A surface that mixes strands and loops, with aromatic rings set among charged side chains, poses a double problem: a binder must cover the greasy groups while leaving the polar ones with partners or with water. The target here was phosphoribosylpyrophosphate synthetase from Flavobacteriaceae, possibly a single domain of it, and the binder was a nanobody. Structures and outcomes alike came from computation, not from experiment.

Target sequence: MNYDTLSEAVTDLQKRGYIEDHNLQSDCIECKSLDYKMYIDQFEIDEMHRFEGASNPDDSSILFAISSDSFKLKGLLVDAYGAYADPLNIEMIQKLKYKALS

Starting nanobody: QVQLQESGGGLVQPGGSLRLSCAASGRGFSIVAASWFRQAPGKEREFVAVARWSRDDTFYADSVQGRFTVSRDDAKNTVYLQMNSLKPEDTAVYYCAILTKDSRGVLRPYWGQGTQVTVSA

Folding the sequences together gives this model.
């Protein structure tokens, strides 16, 4: 499914059960509300969507739809500014992109 | 190190009931979710039920909704699957899976070896 905006994608994916909210860390993804972390081999990426800012490339966002099917855990990870946001996260972002394309 | 002990399977007549148990041994973790799967002869493994403690919810496959109930005993680190109104199509090896969270917050899954449930006249 192609989406025109990040907000449209988030809304639709949440309706499809991707309700957990994840944050990117240097070596894992984290859900603060449920106090858990997952390393790259502990989840699947179901979808990846990229959205560019209207007038500023530095406003780009990548949306990942993330799941662990055995326990029906589904959620989202939004990464704003990609490689420019935090140098410590660059390697993790690249791992996520490769995982999404494989 | 966590190990799972499954029990409660066996032979039962249609309409009967069984309660499966999945006990997790070990220390230094909390259980955040547990699920049950089953695999009938010649079929792929299919989802049966999940209890998610962090969300305080439970989901069931359509084929078992209303007949099966997942429960837990936190003091014993044990999850149960109560199976009522059993039918021949419920015949399968049943597997439990436990999702643990360690002190660092890292999730880890563990699977049991399976227990046979046979429903026949």
């Amino acid at each position: 499914m192609n989406y025109d905006t990040l907000s449209e994608a988030v809304t639709d994916l949440q309706k499809r059960g991707y309700i957990e909210d994840h944050n990117l860390q240097s070596d894992c993804i984290e859900c603060k509300s449920l106090d858990y972390k997952m390393y790259i081999d502990q989840f699947e990426i179901d979808e990846m969507h990229r959205f560019e800012g209207a007038s500023n490339p530095d406003d780009s966002s990548i949306l990942f739809a993330i799941s662990s099917d055995s326990f029906k855990l589904k959620g989202l990870l939004v990464d704003a500014y990609g490689a420019y946001a935090d140098p410590l996260n660059i390697e993790m972002i690249q791992k996520l992109k490769y995982k999404a394309l494989s | 190190q966590v190990q799972l002990q499954e029990s409660g399977g066996g032979l039962v007549q249609p309409g009967g009931s069984l309660r499966l148990s999945c006990a997790a041994s070990g220390r230094g973790f909390s259980i955040v979710a547990a699920s049950w799967f089953r695999q009938a002869p010649g079929k792929e493994r299919e989802f049966v039920a999940v209890a998610r403690w962090s969300r305080d919810d439970t989901f069931y496959a359509d084929s078992v909704q209303g007949r099966f109930t997942v429960s837990r005993d936190d003091a014993k680190n044990t999850v149960y699957l109560q199976m009522n109104s059993l039918k021949p199509e419920d015949t399968a090896v049943y597997y439990c899976a436990i999702l643990t969270k360690d002190s660092r917050g890292v999730l880890r899954p563990y699977w049991g070896q399976g227990t046979q449930v046979t429903v026949s006249a």

Numbering runs sequentially along each chain and follows no antibody scheme. At the start, the binder's three variable loops (CDR1, CDR2 and CDR3) met around target F71, with framework residues against neighbouring S70 and K72. CDR2 also reached target E20 and L34, and CDR3 lay along the target strand containing K37. Each mutant was made from the best design so far, the baseline.

The binder bearing I98G, in CDR3, was predicted to engage the target about as tightly as the baseline. Isoleucine only grazed target F71, and so did glycine, suggesting that the side chain added little to the interface. The swap was not kept.

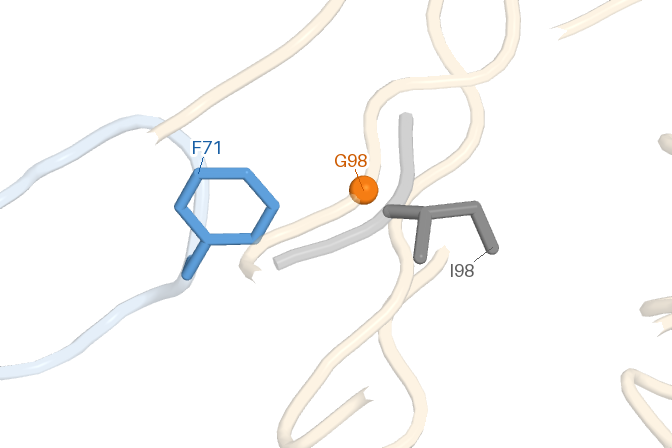
I98G beside target F71, with the old side chain in gray, the new in orange and target residues in blue. Throughout, dashed lines are the polar contacts of just the one model drawn; the discussion ignores those that don't recur across predictions.

S35G, in CDR1, came out level with the baseline in the predictions. Serine had hydrogen-bonded to the backbone of target S70 and rested against F71, whereas glycine made no lasting contact. Those interactions seemed dispensable, and the baseline stayed as it was.

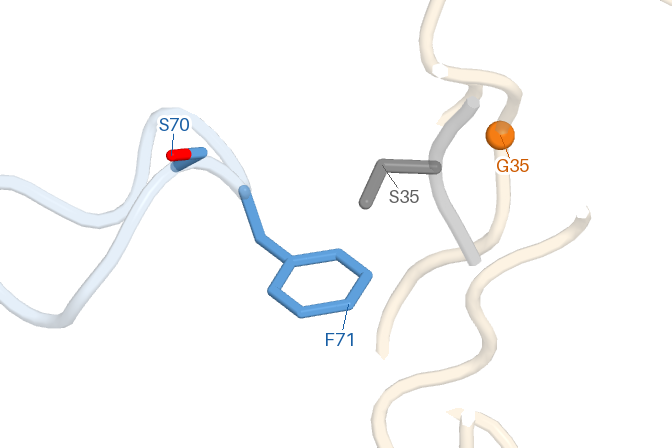
S35G with target S70 and F71.

With S35L, binding was predicted to be poorer. Leucine could not be placed reliably, so its contacts offered no explanation. Since glycine had been tolerated, added bulk was a likelier cause than the loss of serine's hydrogen bond to target S70.

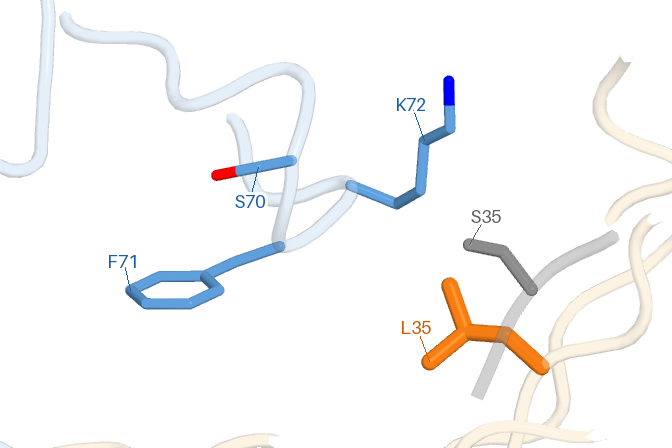
S35L near target S70, F71 and K72.

With V106Y included in CDR3, the binder was expected to outbind the baseline by a wide margin. Valine had touched only target Y39, while tyrosine lay against C28, K37 and Y39. A broad ring can cover both an aromatic neighbour and the hydrocarbon stem of a lysine, which plausibly explained the gain. This mutant became the baseline.

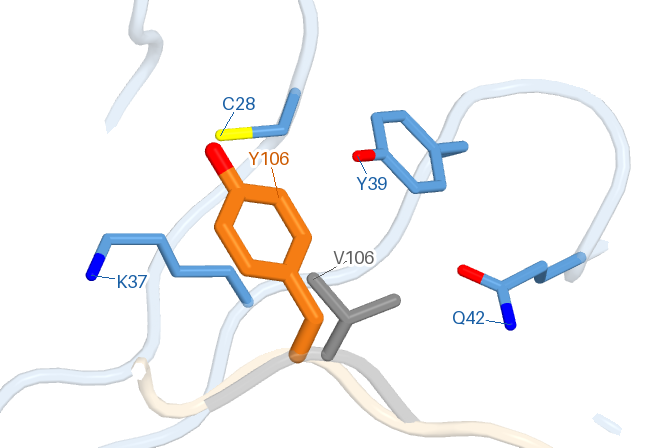
V106Y among target C28, K37, Y39 and Q42.

The Y106Q mutant was computed to be strongly affinity-reducing. Glutamine kept only the contact with target Y39, as valine had, and the backbone of binder R104 lost a hydrogen bond to target K37. A flexible polar chain apparently could not replace the ring, so tyrosine stayed.

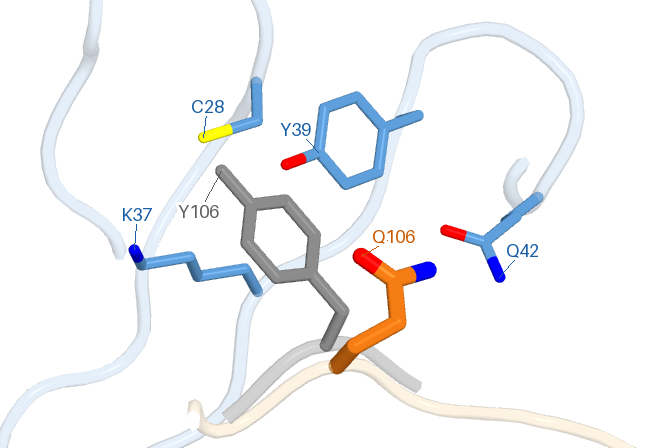
Y106Q among target C28, K37, Y39 and Q42.

Adding K101N to CDR3 made predicted binding much weaker. Lysine had donated hydrogen bonds to the backbone of target L34 and D35 and leaned on Y36. Asparagine's position was uncertain, but a short, neutral side chain would probably struggle to reach the same backbone oxygens.

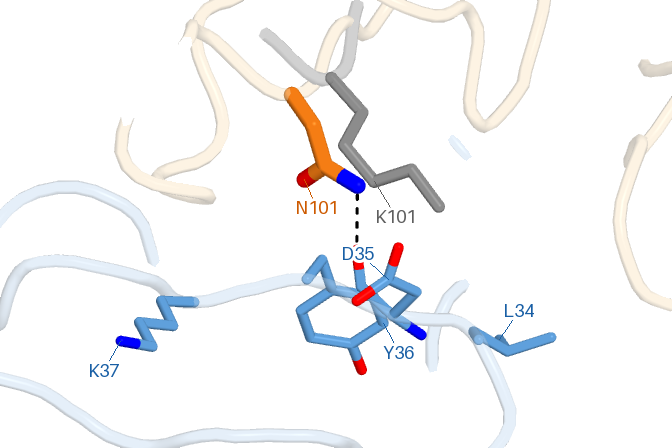
K101N beside target L34, D35, Y36 and K37.

The binder carrying F59L, in CDR2, was modelled as holding the target about as tightly as the baseline. Both side chains rested on target K72, so that contact did not appear to need a ring. Phenylalanine was retained.

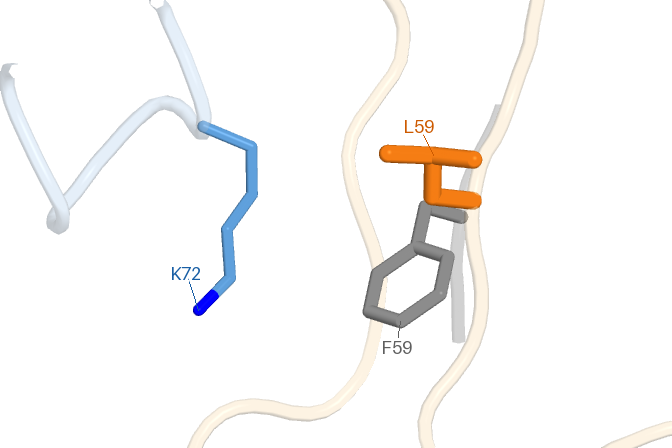
F59L next to target K72.

A97I, at the base of CDR3, fell behind the baseline in predicted binding. Isoleucine touched target F71 just as alanine had, and binder Y106 even gained a hydrogen bond to target D27. The contacts did not explain the decline, though a branched side chain may have fitted awkwardly beside target F71.

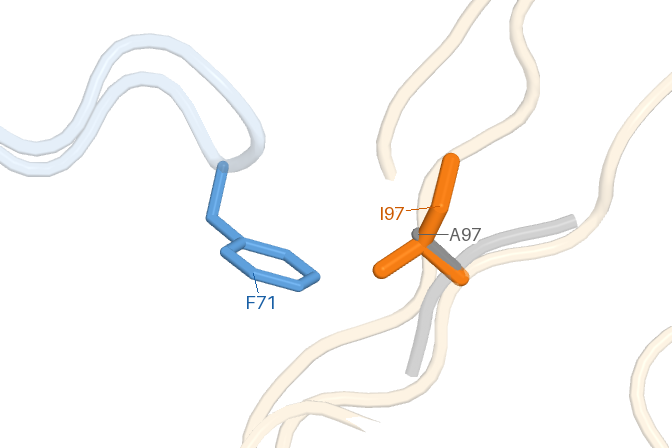
A97I next to target F71.

When L107V was made in CDR3, predicted binding was better. Valine preserved the main-chain hydrogen bonds to target K37 and Q42 and the packing against Y36 and M38, and added packing against K37. Valine favors an extended backbone, which may have suited pairing with the target strand. Elsewhere, binder V32 replaced K101 against target Y36, and binder S54 and Y106 gained hydrogen bonds to the target's L34 backbone and D27, respectively. The swap joined V106Y in the baseline.

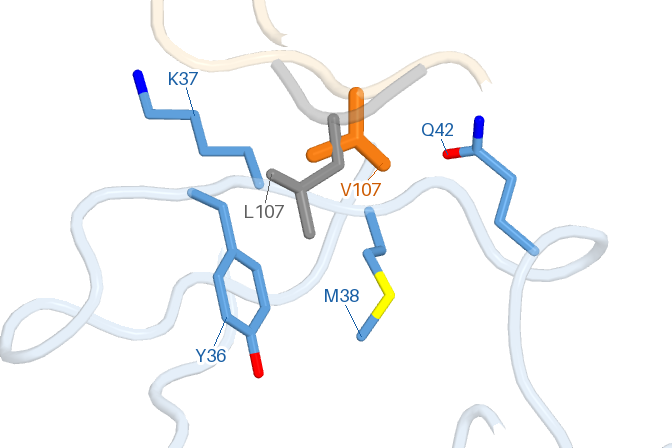
L107V along target Y36, K37, M38 and Q42.

With R108E in place, the binder was expected to track the baseline closely. This CDR3 arginine had merely brushed target Q42, and glutamate found no stable partner. Charge seemed to matter little at this fringe position, and the swap was left out.

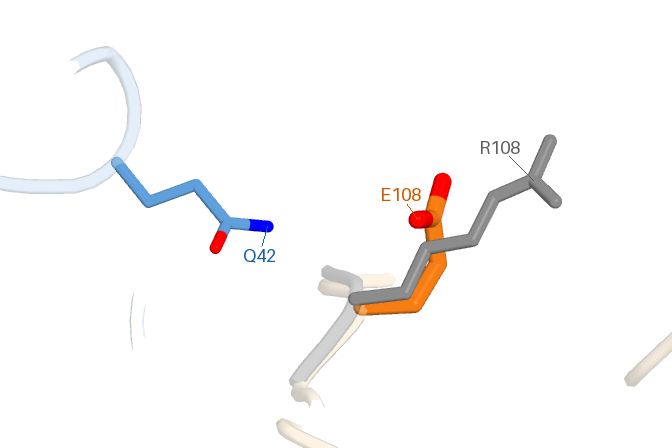
R108E near target Q42.

The predictions classed A33S, in CDR1, as strongly affinity-reducing. Serine still touched target F71 and added a hydrogen bond to its backbone, while binder K101 gained one to target L34. However, binder V32 left target Y36, binder S35 left F71, and binder S54 lost its bond to L34. A hydroxyl in this nonpolar spot may have cost more in shed water and disturbed packing than the new bonds repaid.

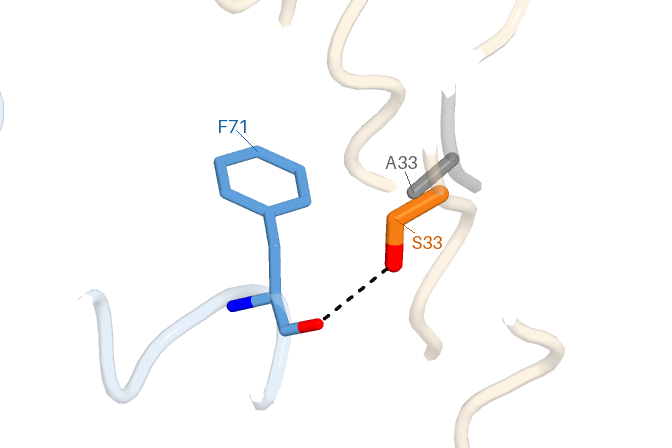
A33S against target F71.

Introducing S54Q into CDR2 made little difference to computed binding. Glutamine stayed against target L34 but gave up serine's hydrogen bond to its backbone, suggesting that this bond was worth little. The baseline was unchanged.

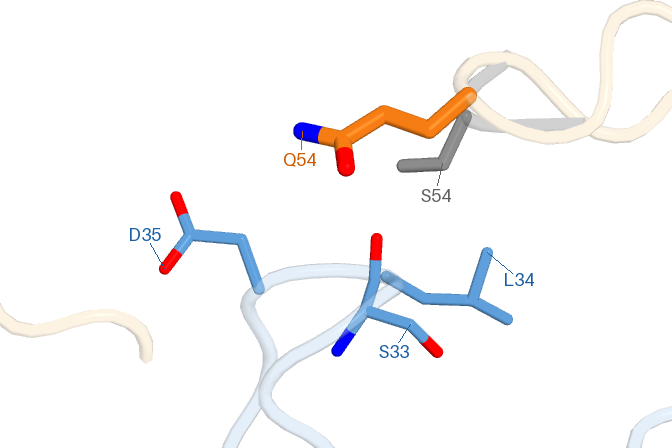
S54Q beside target S33, L34 and D35.

The binder bearing A33Y was predicted to engage the target far less tightly than the baseline. Tyrosine reached beyond target F71 to touch L73 and hydrogen-bond to E20, and binder K101 gained a bond to target L34. Yet binder S35 and V50 both came off target F71, and binder R52 lost its bond to the target K72 backbone. Like serine, tyrosine seemed to unsettle a close fit that alanine allowed.

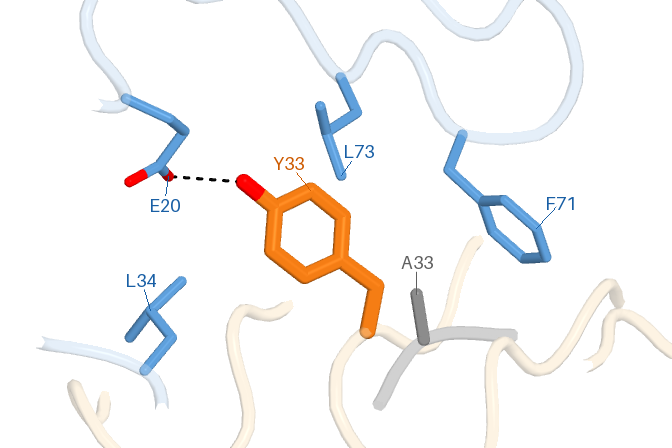
A33Y among target E20, L34, F71 and L73.

F59E came out even with the baseline in modelled binding. Phenylalanine by now only skimmed target K72, and glutamate settled against it without forming a salt bridge. An opposite charge near a lysine thus brought no evident benefit, and the swap was not carried forward.

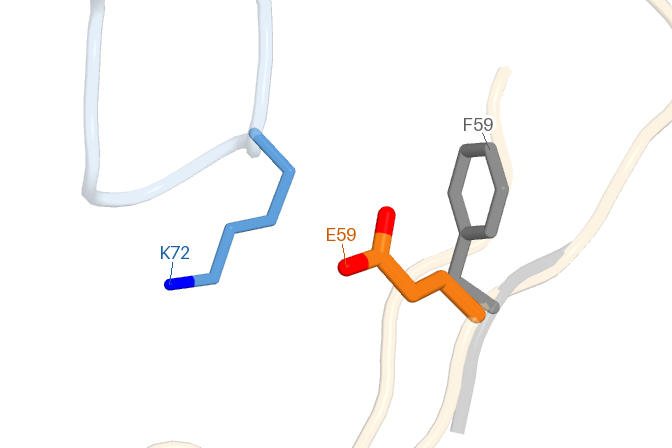
F59E next to target K72.

Once R55N was made in CDR2, expected binding was much poorer. Arginine had formed a salt bridge with target E20 and lain against both E20 and L34. Asparagine maintained none of this, and binder S54 also lost its bond to the target L34 backbone. Charge and reach probably both mattered, although this swap could not separate them.

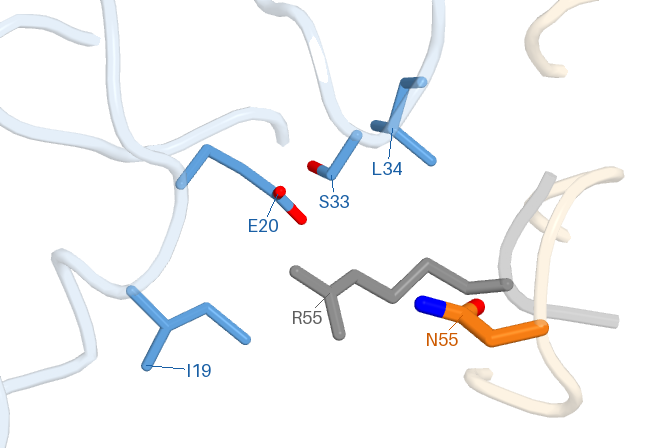
R55N near target I19, E20, S33 and L34.

With S54I included, the binder was predicted to outbind the baseline. Isoleucine surrendered serine's hydrogen bond but covered target Y36 as well as L34, and binder K101 gained a bond to the L34 backbone. Binder V32 and V107 came off target Y36, and binder Y106 stopped packing against target D27 while keeping its hydrogen bond. Since the larger but polar glutamine had been neutral, nonpolar surface was the likely advantage. S54I entered the baseline.

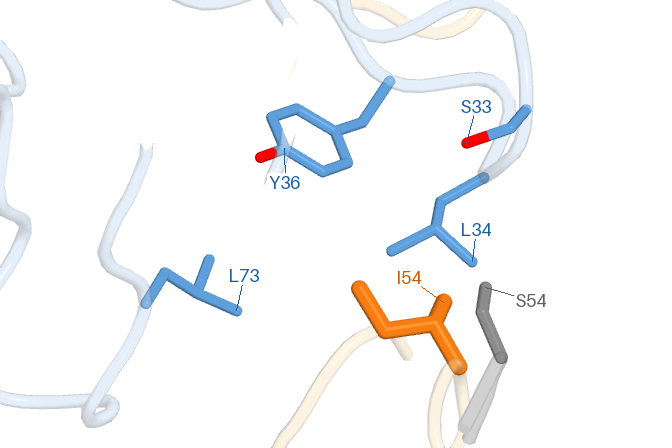
S54I among target S33, L34, Y36 and L73.

The Y106W mutant was computed to be affinity-reducing. Tryptophan covered target C28, K37 and Y39 as tyrosine had, and binder R55 gained contact with target I19, but the hydrogen bond to target D27 disappeared. Tyrosine's hydroxyl, or its smaller ring, appeared to suit this patch better.

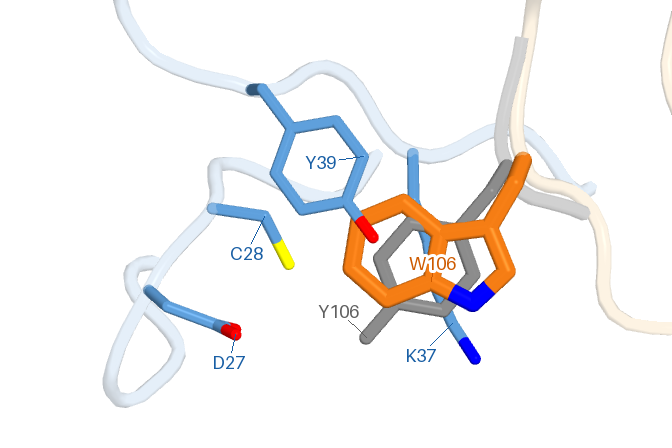
Y106W among target D27, C28, K37 and Y39.

Adding K101R left predicted binding essentially unchanged. Arginine kept the hydrogen bonds to the backbone of target L34 and D35 but not the salt bridge that lysine now made with D35, while binder Y106 regained packing against target D27. Taken with K101N, this suggested that a long, positive donor mattered more than that particular bridge. Lysine remained.

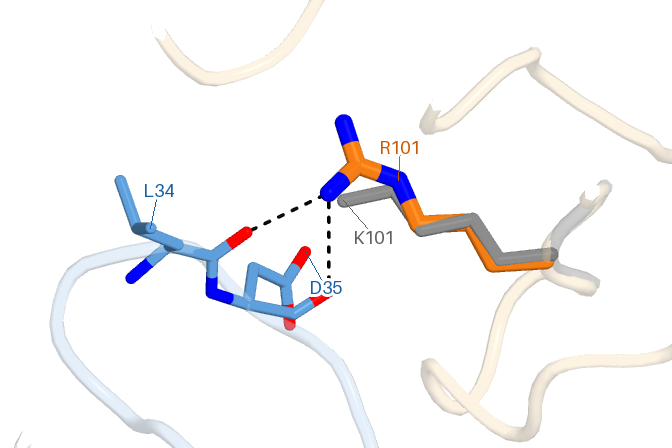
K101R beside target L34 and D35.

The binder carrying L99F, in CDR3, was modelled as gripping the target far less tightly than the baseline. Phenylalanine touched target S70 in addition to F71, and binder V32 and Y106 picked up packing against target F71 and D27, respectively. But binder S35 and A97 lost touch with target F71, and binder I54 with L34. The larger ring probably crowded its neighbours out of position.

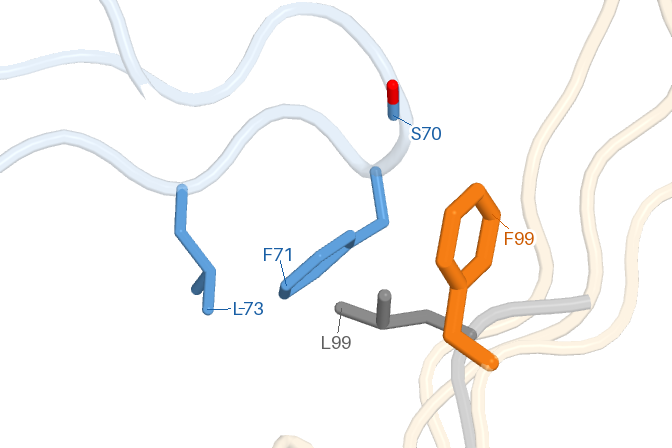
L99F against target S70, F71 and L73.

The best design overall was S54I/V106Y/L107V, which had a confidently modelled interface and was predicted to bind far better than the starting nanobody.

Final nanobody: QVQLQESGGGLVQPGGSLRLSCAASGRGFSIVAASWFRQAPGKEREFVAVARWIRDDTFYADSVQGRFTVSRDDAKNTVYLQMNSLKPEDTAVYYCAILTKDSRGYVRPYWGQGTQVTVSA

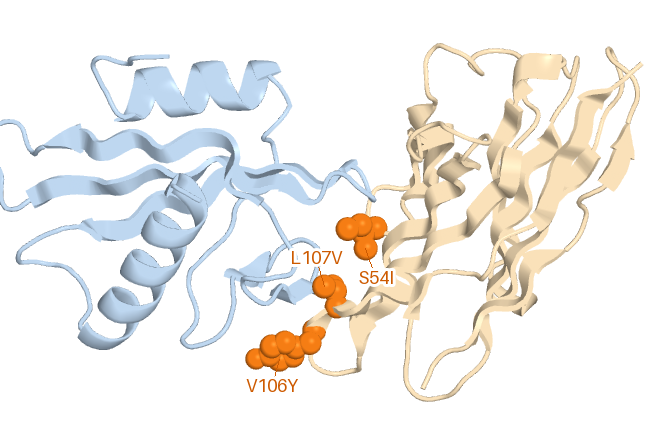
The final complex, with the target in pale blue, the binder in pale orange and the S54I/V106Y/L107V side chains as orange spheres.

Around target F71, the predictions favored a close-fitting cradle made of binder A33, S35, V50, A97, L99 and P109. Along the target strand, they favored main-chain pairing with K37, valine at binder position 107, and a tyrosine at 106 that covered target C28, K37 and Y39 while bonding to D27. Binder position 54 did best with a nonpolar side chain over target L34 and Y36. Long, positive side chains were preferred at two binder positions: arginine at 55, facing target E20, and lysine or arginine at 101, reaching the backbone of target L34 and D35.

Binder positions 59, 98 and 108 were indifferent to the swaps tried. The predictions disfavored short, neutral replacements at 55 and 101, either glutamine or tryptophan in place of Y106, and extra bulk at 33, 35, 97 or 99, even when the larger side chain brought a new hydrogen bond.